# Nanobody edits against an Mth938-like protein

The target is an Mth938-like domain-containing protein from Alphaproteobacteria, possibly one domain of it.

Target sequence: MKPRFEGQPALEAYGDGGFRLNGQRFEGSLIVTPVGVYPWDLTSVSGITPESLAPVVEAAGAFDFLIVGTGEHMASLPGAALARLTSLAIFPDVMATGPACRTYNLMLSENRRVAAALIAVA

Starting nanobody: QLQLVESGGGLVQAGGSMRLSCAASGSIDGYPWGWHRQAPGKQRELVAAIMLERTLYDDSVKGRFTISRDNTKNTVYLQMNSLKVEDTAVYYCARRGRGVPYYWYWGQGTQVTVSS

Predicted starting complex, target first:
Amino acid sequence: MKPRFEGQPALEAYGDGGFRLNGQRFEGSLIVTPVGVYPWDLTSVSGITPESLAPVVEAAGAFDFLIVGTGEHMASLPGAALARLTSLAIFPDVMATGPACRTYNLMLSENRRVAAALIAVA
Amino acid sequence: QLQLVESGGGLVQAGGSMRLSCAASGSIDGYPWGWHRQAPGKQRELVAAIMLERTLYDDSVKGRFTISRDNTKNTVYLQMNSLKVEDTAVYYCARRGRGVPYYWYWGQGTQVTVSS
């Protein structure tokens, strides 16, 4: 297998307010990019701001696809956040966090250059 | 070295149409491409972007402008309909780079002037 983003972890589990990756538990929401894994200090889609997406923006050249998990249920991104992503030609795929985790893992397994921004669920 | 050459700009009456072309010196597949514009006294702004089959548009041009591409000709297009005086600007073709931090490769620009 020739990975496109060597060292980028798959999501091993989600729920109980966090995620498991690289054999370790991460509490809260998170951003995963080809260049790093970052805490995402928010709990709902309404908390998503352009500033909160800084790790995504800074990594924009490293991925082709952004998966956004909006929590328990699918929700629309706030307009300002969407405008920030649009200004950088970042094309988000927005869905509930469960499906987002599965989509991210699938794309990663297909050697796609993928990032994810995931709101934690219970 | 990637070279981008815009063409198709010029003078057009309000309500008219114009198509811009951006010829790239290499393959355009696999990269995000965009058209940006800079009006006098304003910052350069992204107008439309395309990657694979996906497109994005600034709200000011949605429904009037269409970005497209032809991979066999290594060319990206911007079809501009229902032009307004406010669309007057230098239009730049750009390709987003693949690296961190991100960057854009820019063409030289082509002037679009919309008269009332």

The site has two neighboring parts. In one, target strand residues F65 and F91 and loop residue A89 offer a hydrophobic surface, bordered by acidic D64 and D93; the binder's CDR2 sits here. In the other, CDR3 meets the target's helical A59–A62 stretch, along with L88 and R113.

Numbering is sequential along each chain and follows no antibody scheme. All structures and binding outcomes here are predicted rather than measured.

## 1. M51G and R54Y

In the starting CDR2, M51 rests against target D64 and F91. Binder R54 lies against F91, hydrogen-bonds to its backbone and forms a salt bridge with target D93. With both replaced, predicted binding is sharply reduced, and the start remains the working design. The complex cannot be modelled reliably; lost packing, lost charge or both could be responsible.

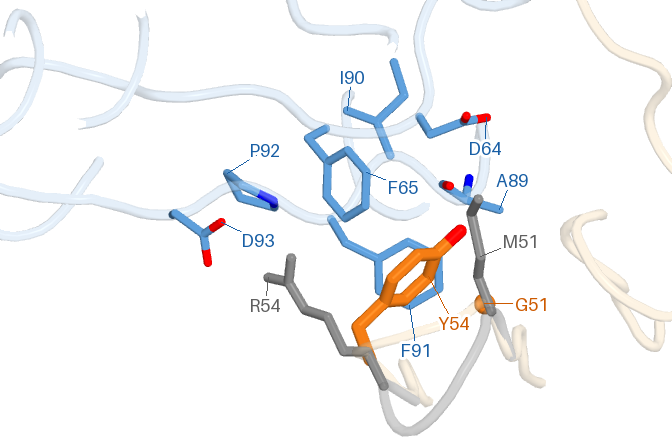
M51G and R54Y laid onto the earlier pose near target D64, F91 and D93, with old side chains gray, new ones orange and target residues blue. Dashes in these pictures mark polar contacts in a single prediction; the text counts only contacts that most of the models share.

## 2. M51L and L52Y

Binder M51 contacts target D64 and F91, while its neighbor L52 contacts target F65. This pair of edits is computed to be favorable and enters the working design. L51 keeps methionine's partners, whereas Y52 only grazes D64. The less flexible leucine may fill the space at lower entropic cost, but neither edit can be credited alone.

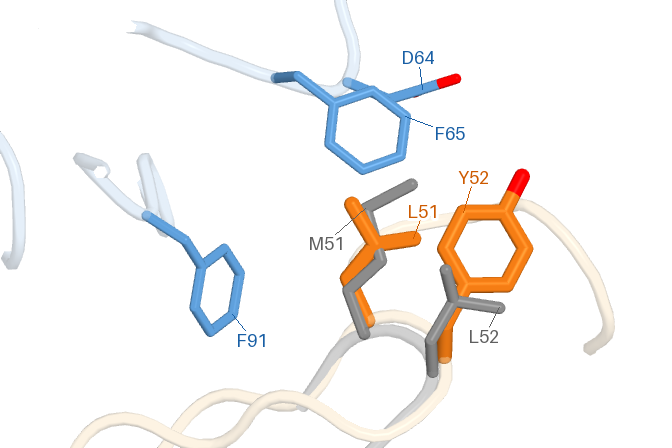
M51L and L52Y beside target D64, F65 and F91.

## 3. L51W and T55V

In CDR2, L51 sits against target D64 and F91, and T55 just reaches F91. The edits are predicted to be very harmful and are dropped. Both new residues keep those contacts, but binder L56 and W104 lose target A89. The bulky indole may shift the interface, though valine could contribute.

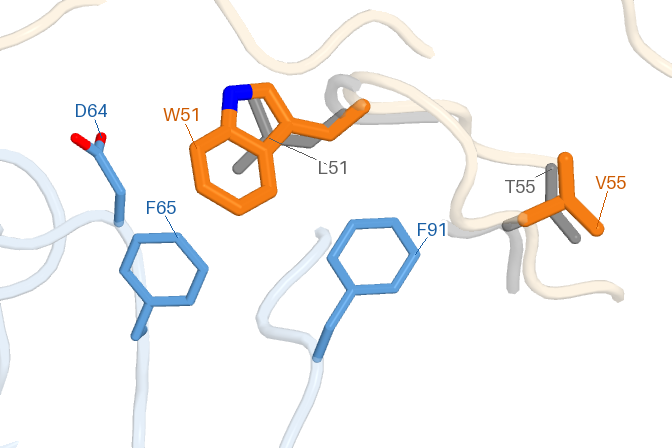
L51W and T55V beside target D64, F65 and F91.

## 4. G99L

G99, in CDR3, brushes target G61 and A62. Leucine here is computed to be strongly unfavorable, so glycine stays. No dependable binding mode emerges, perhaps because a large branched side chain cannot fit so near the helix.

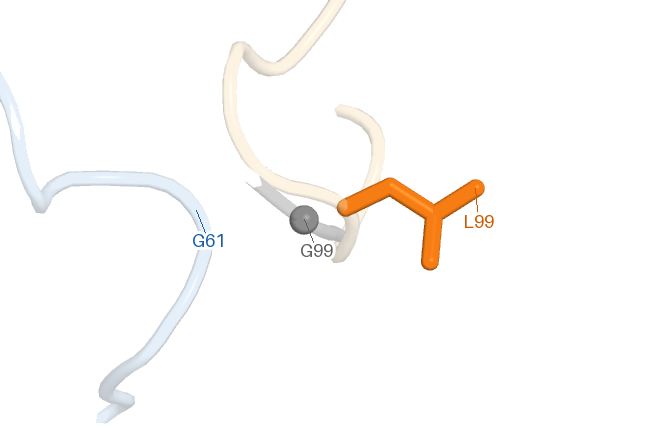
G99L beside target G61.

## 5. A49F and T55F

Binder A49 lies against target A89, and T55 lightly touches target F91. Predicted binding is greatly reduced by the two phenylalanines, and neither is kept. The nanobody's placement becomes uncertain. Crowding is plausible, but this design cannot say which ring causes it.

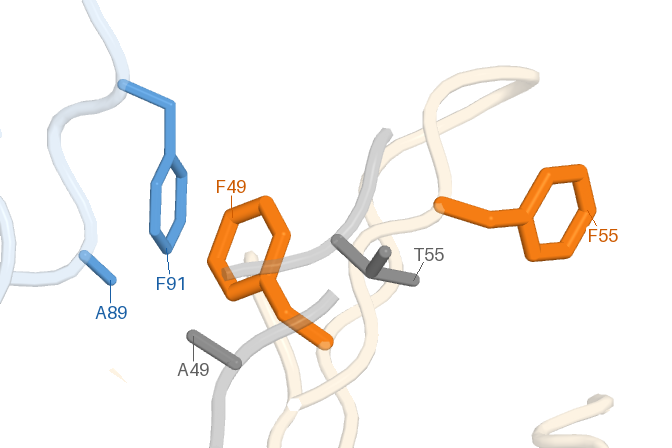
A49F and T55F beside target A89 and F91.

## 6. G99S

Binder G99, skimming target G61 and A62, now becomes serine. Predicted binding is improved, and S99 joins the working design. It makes only glancing contact with G61, so the contacts do not explain the gain. A small side chain might steady the loop where leucine is too large.

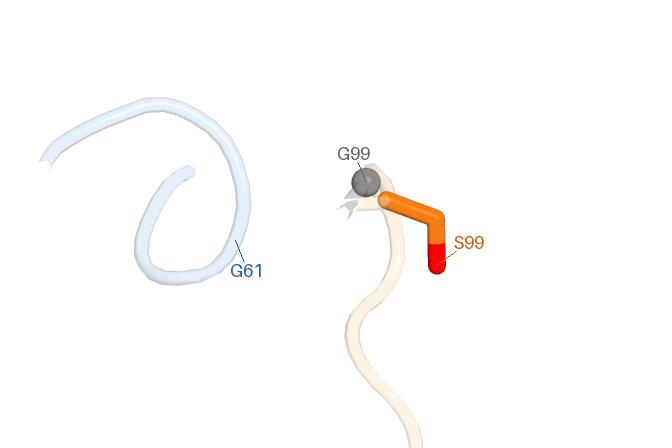
G99S beside target G61.

## 7. V100E

V100 in CDR3 nestles against target A59 and A62. Glutamate is predicted to be very harmful and is set aside. The model finds no convincing arrangement, probably because two alanines offer a carboxylate little compensation for shedding water.

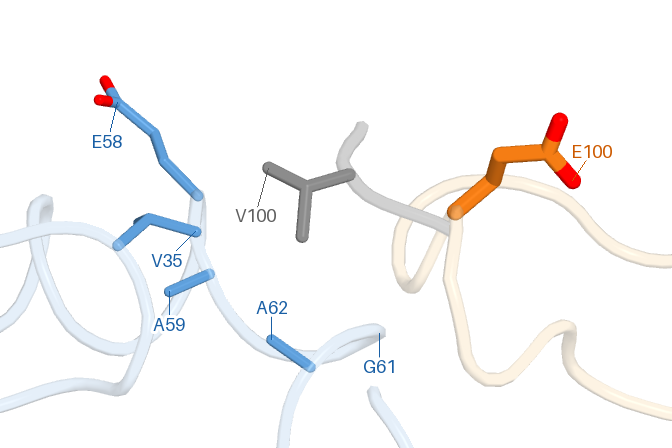
V100E laid onto the earlier pose near target E58, A59 and A62.

## 8. A49F

Binder A49, against target A89, is now edited alone. The result is computed to be strongly unfavorable, and alanine stays. Again the binder has no reliable placement. This ring therefore suffices to disrupt the modelled interface without T55F, suggesting very little room at position 49.

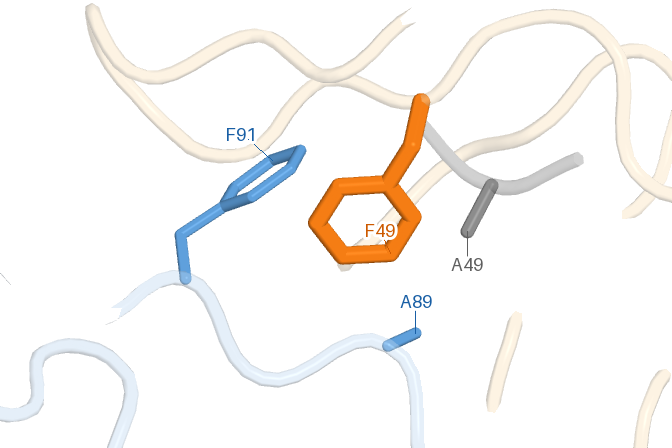
A49F beside target A89 and F91.

## 9. R54I

Binder R54 pairs with target D93 and engages F91 through packing and a backbone hydrogen bond. With isoleucine, predicted binding is sharply reduced, so arginine is retained. The bound geometry is unresolved; a short apolar side chain presumably cannot replace arginine's reach and polar bonds.

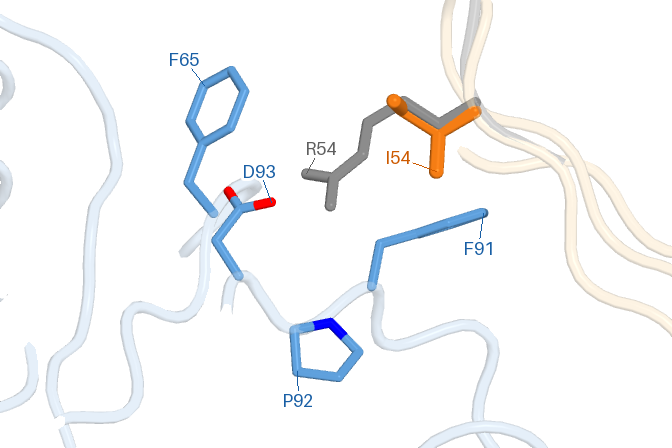
R54I laid onto the earlier pose near target F65, F91 and D93.

## 10. V100T

Binder V100 covers target A59 and A62; threonine swaps one of its methyls for a hydroxyl. The edit is computed to be highly unfavorable and is discarded. T100 keeps A59 but loses A62. Since the shapes are so similar, valine's apolar character seems to matter.

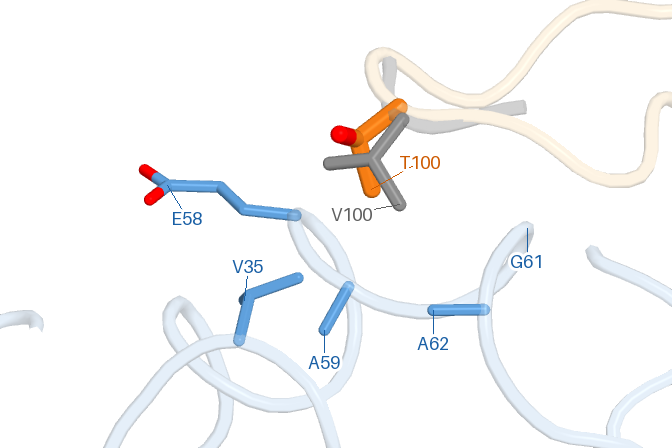
V100T beside target A59, G61 and A62.

## 11. V100R

The same binder valine, on target A59 and A62, becomes arginine. This is predicted to be very harmful, and valine stays. R100 finds no lasting partner. Binder R96 loses hydrogen bonds to the target backbone at A60 and A89, and binder Y102 trades target V57 for G61. Neither charge appears to suit this patch.

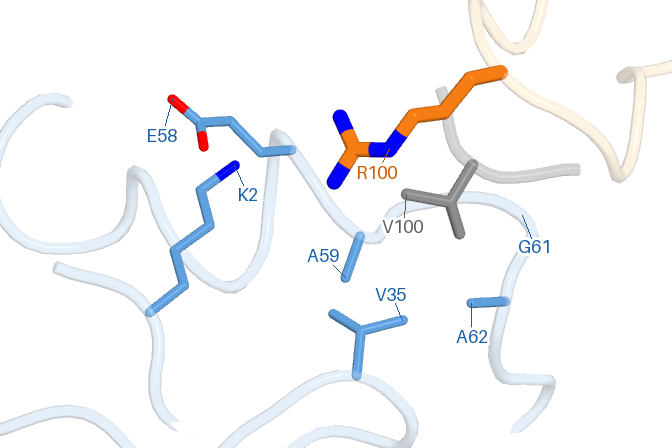
V100R near target K2, E58, A59 and A62.

## 12. P32I

P32 in CDR1 makes marginal contact with target A89. Isoleucine is predicted to be helpful and is carried forward. I32 reaches target F91, and binder L46, A49 and L51 gain contacts with target A89, F91 and F65, respectively. Fuller hydrophobic packing apparently outweighs the loss of binder R54's hydrogen bond to F91 and of binder Y102's packing against target V57 and L88.

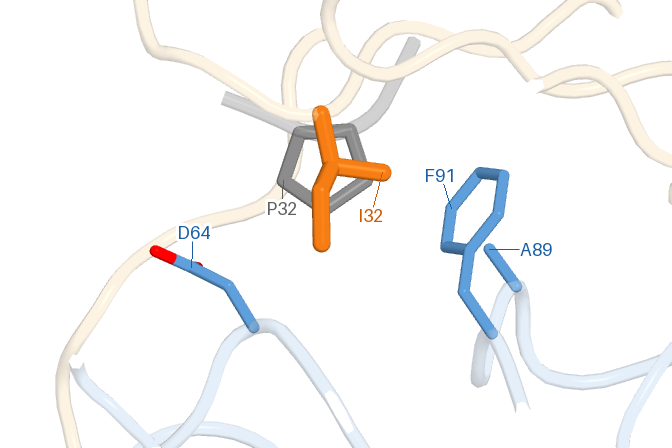
P32I beside target D64, A89 and F91.

## 13. R98L

R98 in CDR3 lies against target R113, although both are positive. Leucine is computed to be strongly unfavorable and is not adopted. No trustworthy complex results, which the like-charge contact does not explain. R98 forms a salt bridge with target D64 in the starting model, so its charge may still be useful.

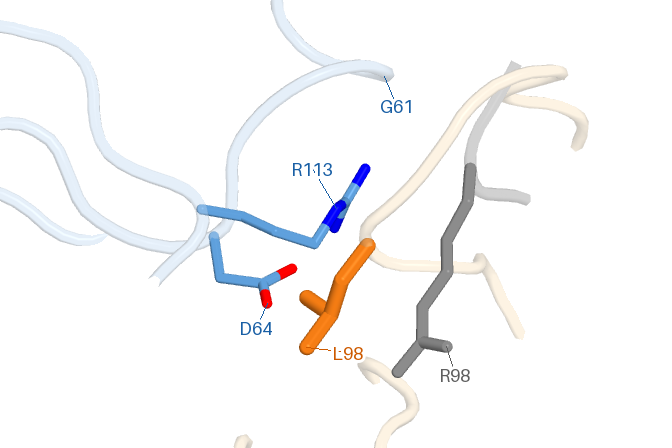
R98L laid onto the earlier pose near target G61, D64 and R113.

## 14. I32Y

Binder I32 leans on target F91. Predicted binding is greatly reduced with tyrosine, so isoleucine remains. Y32 touches F91 and target A89 and hydrogen-bonds to the A89 backbone, but binder L46, A49 and L51 lose target S87, A89 and F65, respectively. The ring seems to make its contacts at its neighbors' expense.

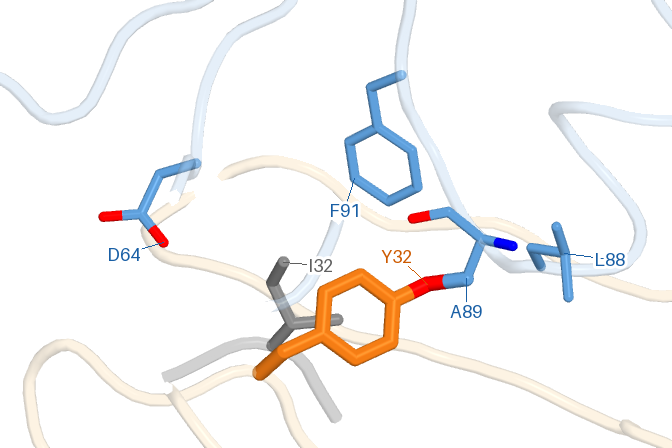
I32Y beside target L88, A89 and F91.

## 15. Y103E

Y103 in CDR3 has no consistent target partner. With glutamate, predicted binding is essentially unchanged, and the working design keeps tyrosine. E103 is equally unengaged, which probably explains the tolerance. Other contacts shift: binder R54, for example, loses target F65 but gains a hydrogen bond to the target backbone at P92.

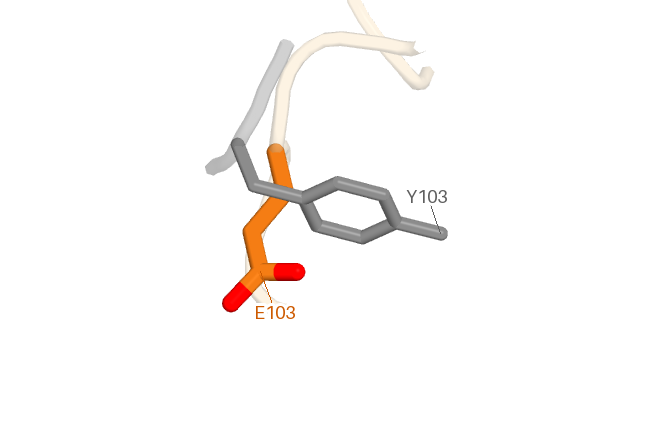
Y103E, with no target residue close enough to draw.

## 16. R54L and Y57V

Binder R54 now spans target F65 and F91 and pairs with D93, while binder Y57 grazes target T86. Together the edits are predicted to be very harmful and are dropped. The docking becomes uncertain. Losing arginine is the likelier cause, given R54I, but Y57V is not tested alone.

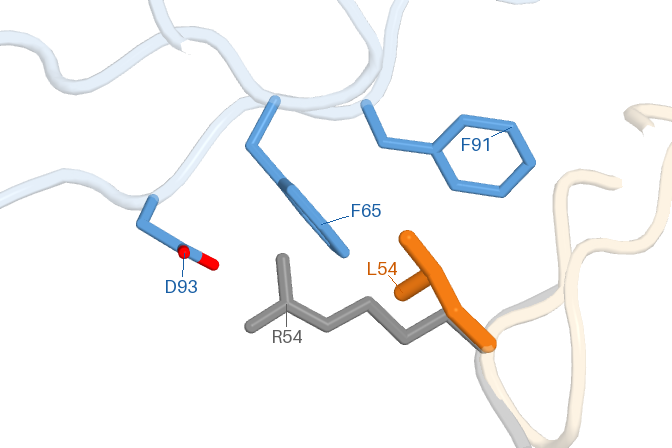
R54L laid onto the earlier pose near target F65, F91 and D93.

## 17. R54Q

Binder R54, contacting target F65, F91 and D93, becomes neutral glutamine. This is computed to be strongly unfavorable, so arginine stays. Q54 still touches both rings but lacks the D93 salt bridge, and a regained bridge between binder R98 and target D64 does not compensate. That points to the D93 charge pair as arginine's key contribution.

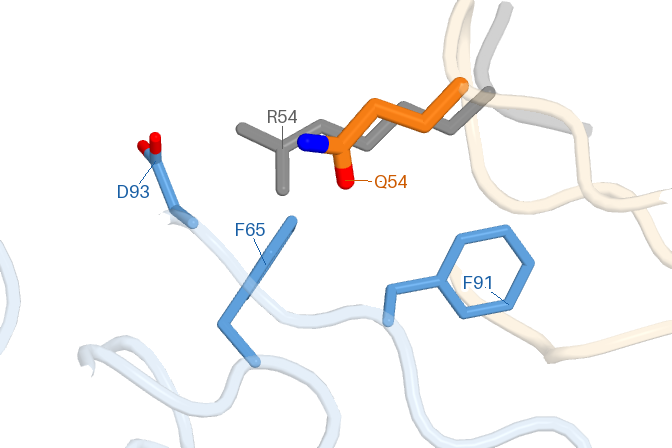
R54Q beside target F65, F91 and D93.

## 18. L56F

L56 in CDR2 fits among target T86, A89 and F91. Predicted binding is much reduced with phenylalanine, and leucine is kept. F56 loses A89, as does binder A49, while binder I32 and L46 lose target F91 and S87, respectively. Binder Y102 regains packing with target L88, but the larger ring probably wedges the hydrophobic cluster apart.

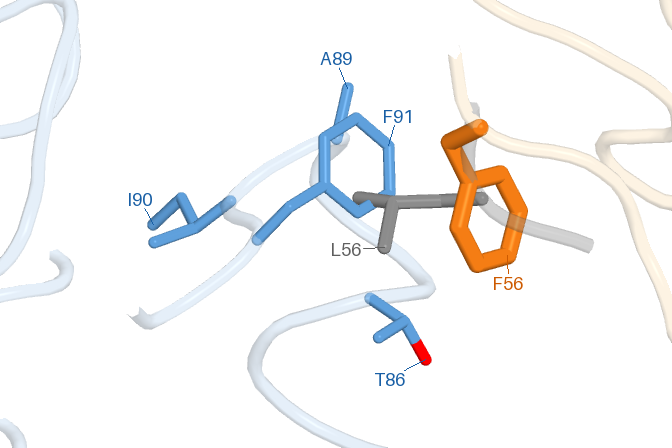
L56F beside target T86, A89 and F91.

## What this target wants from a binder

Design 12 is the best overall, carrying P32I, M51L, L52Y and G99S. Its predicted binding is greatly improved over the start, and its interface is modelled with confidence.

Final sequence: QLQLVESGGGLVQAGGSMRLSCAASGSIDGYIWGWHRQAPGKQRELVAAILYERTLYDDSVKGRFTISRDNTKNTVYLQMNSLKVEDTAVYYCARRGRSVPYYWYWGQGTQVTVSS

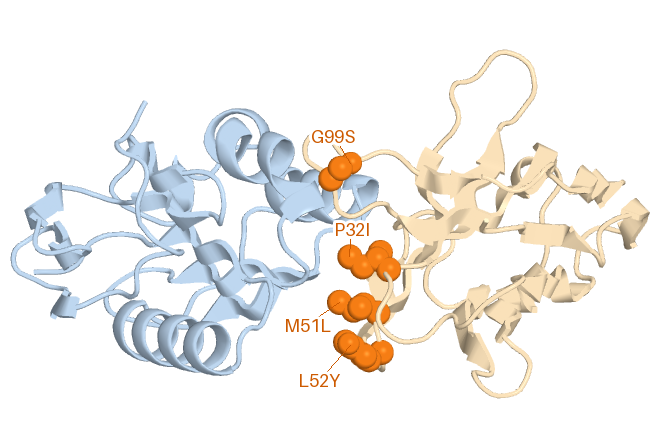
The final complex, with the target pale blue, the binder pale orange and side chains that differ from the start as orange spheres.

The predictions favor close aliphatic packing around target F65, A89 and F91, supplied by binder I32, L51, L56 and a small A49. Beside that cluster, they favor arginine at binder position 54 to reach target D93.

In CDR3, they favor arginine at 98, a small serine at 99 and apolar valine at 100 against the target helix. Binder R96 and Y102 hydrogen-bond to the target backbone, though no edit tests them, and position 103 tolerates glutamate.

The predictions argue against aromatic bulk at binder positions 32, 49, 56 and probably 51, leucine at 99, polar or charged residues at 100, and neutral replacements for R54 or R98.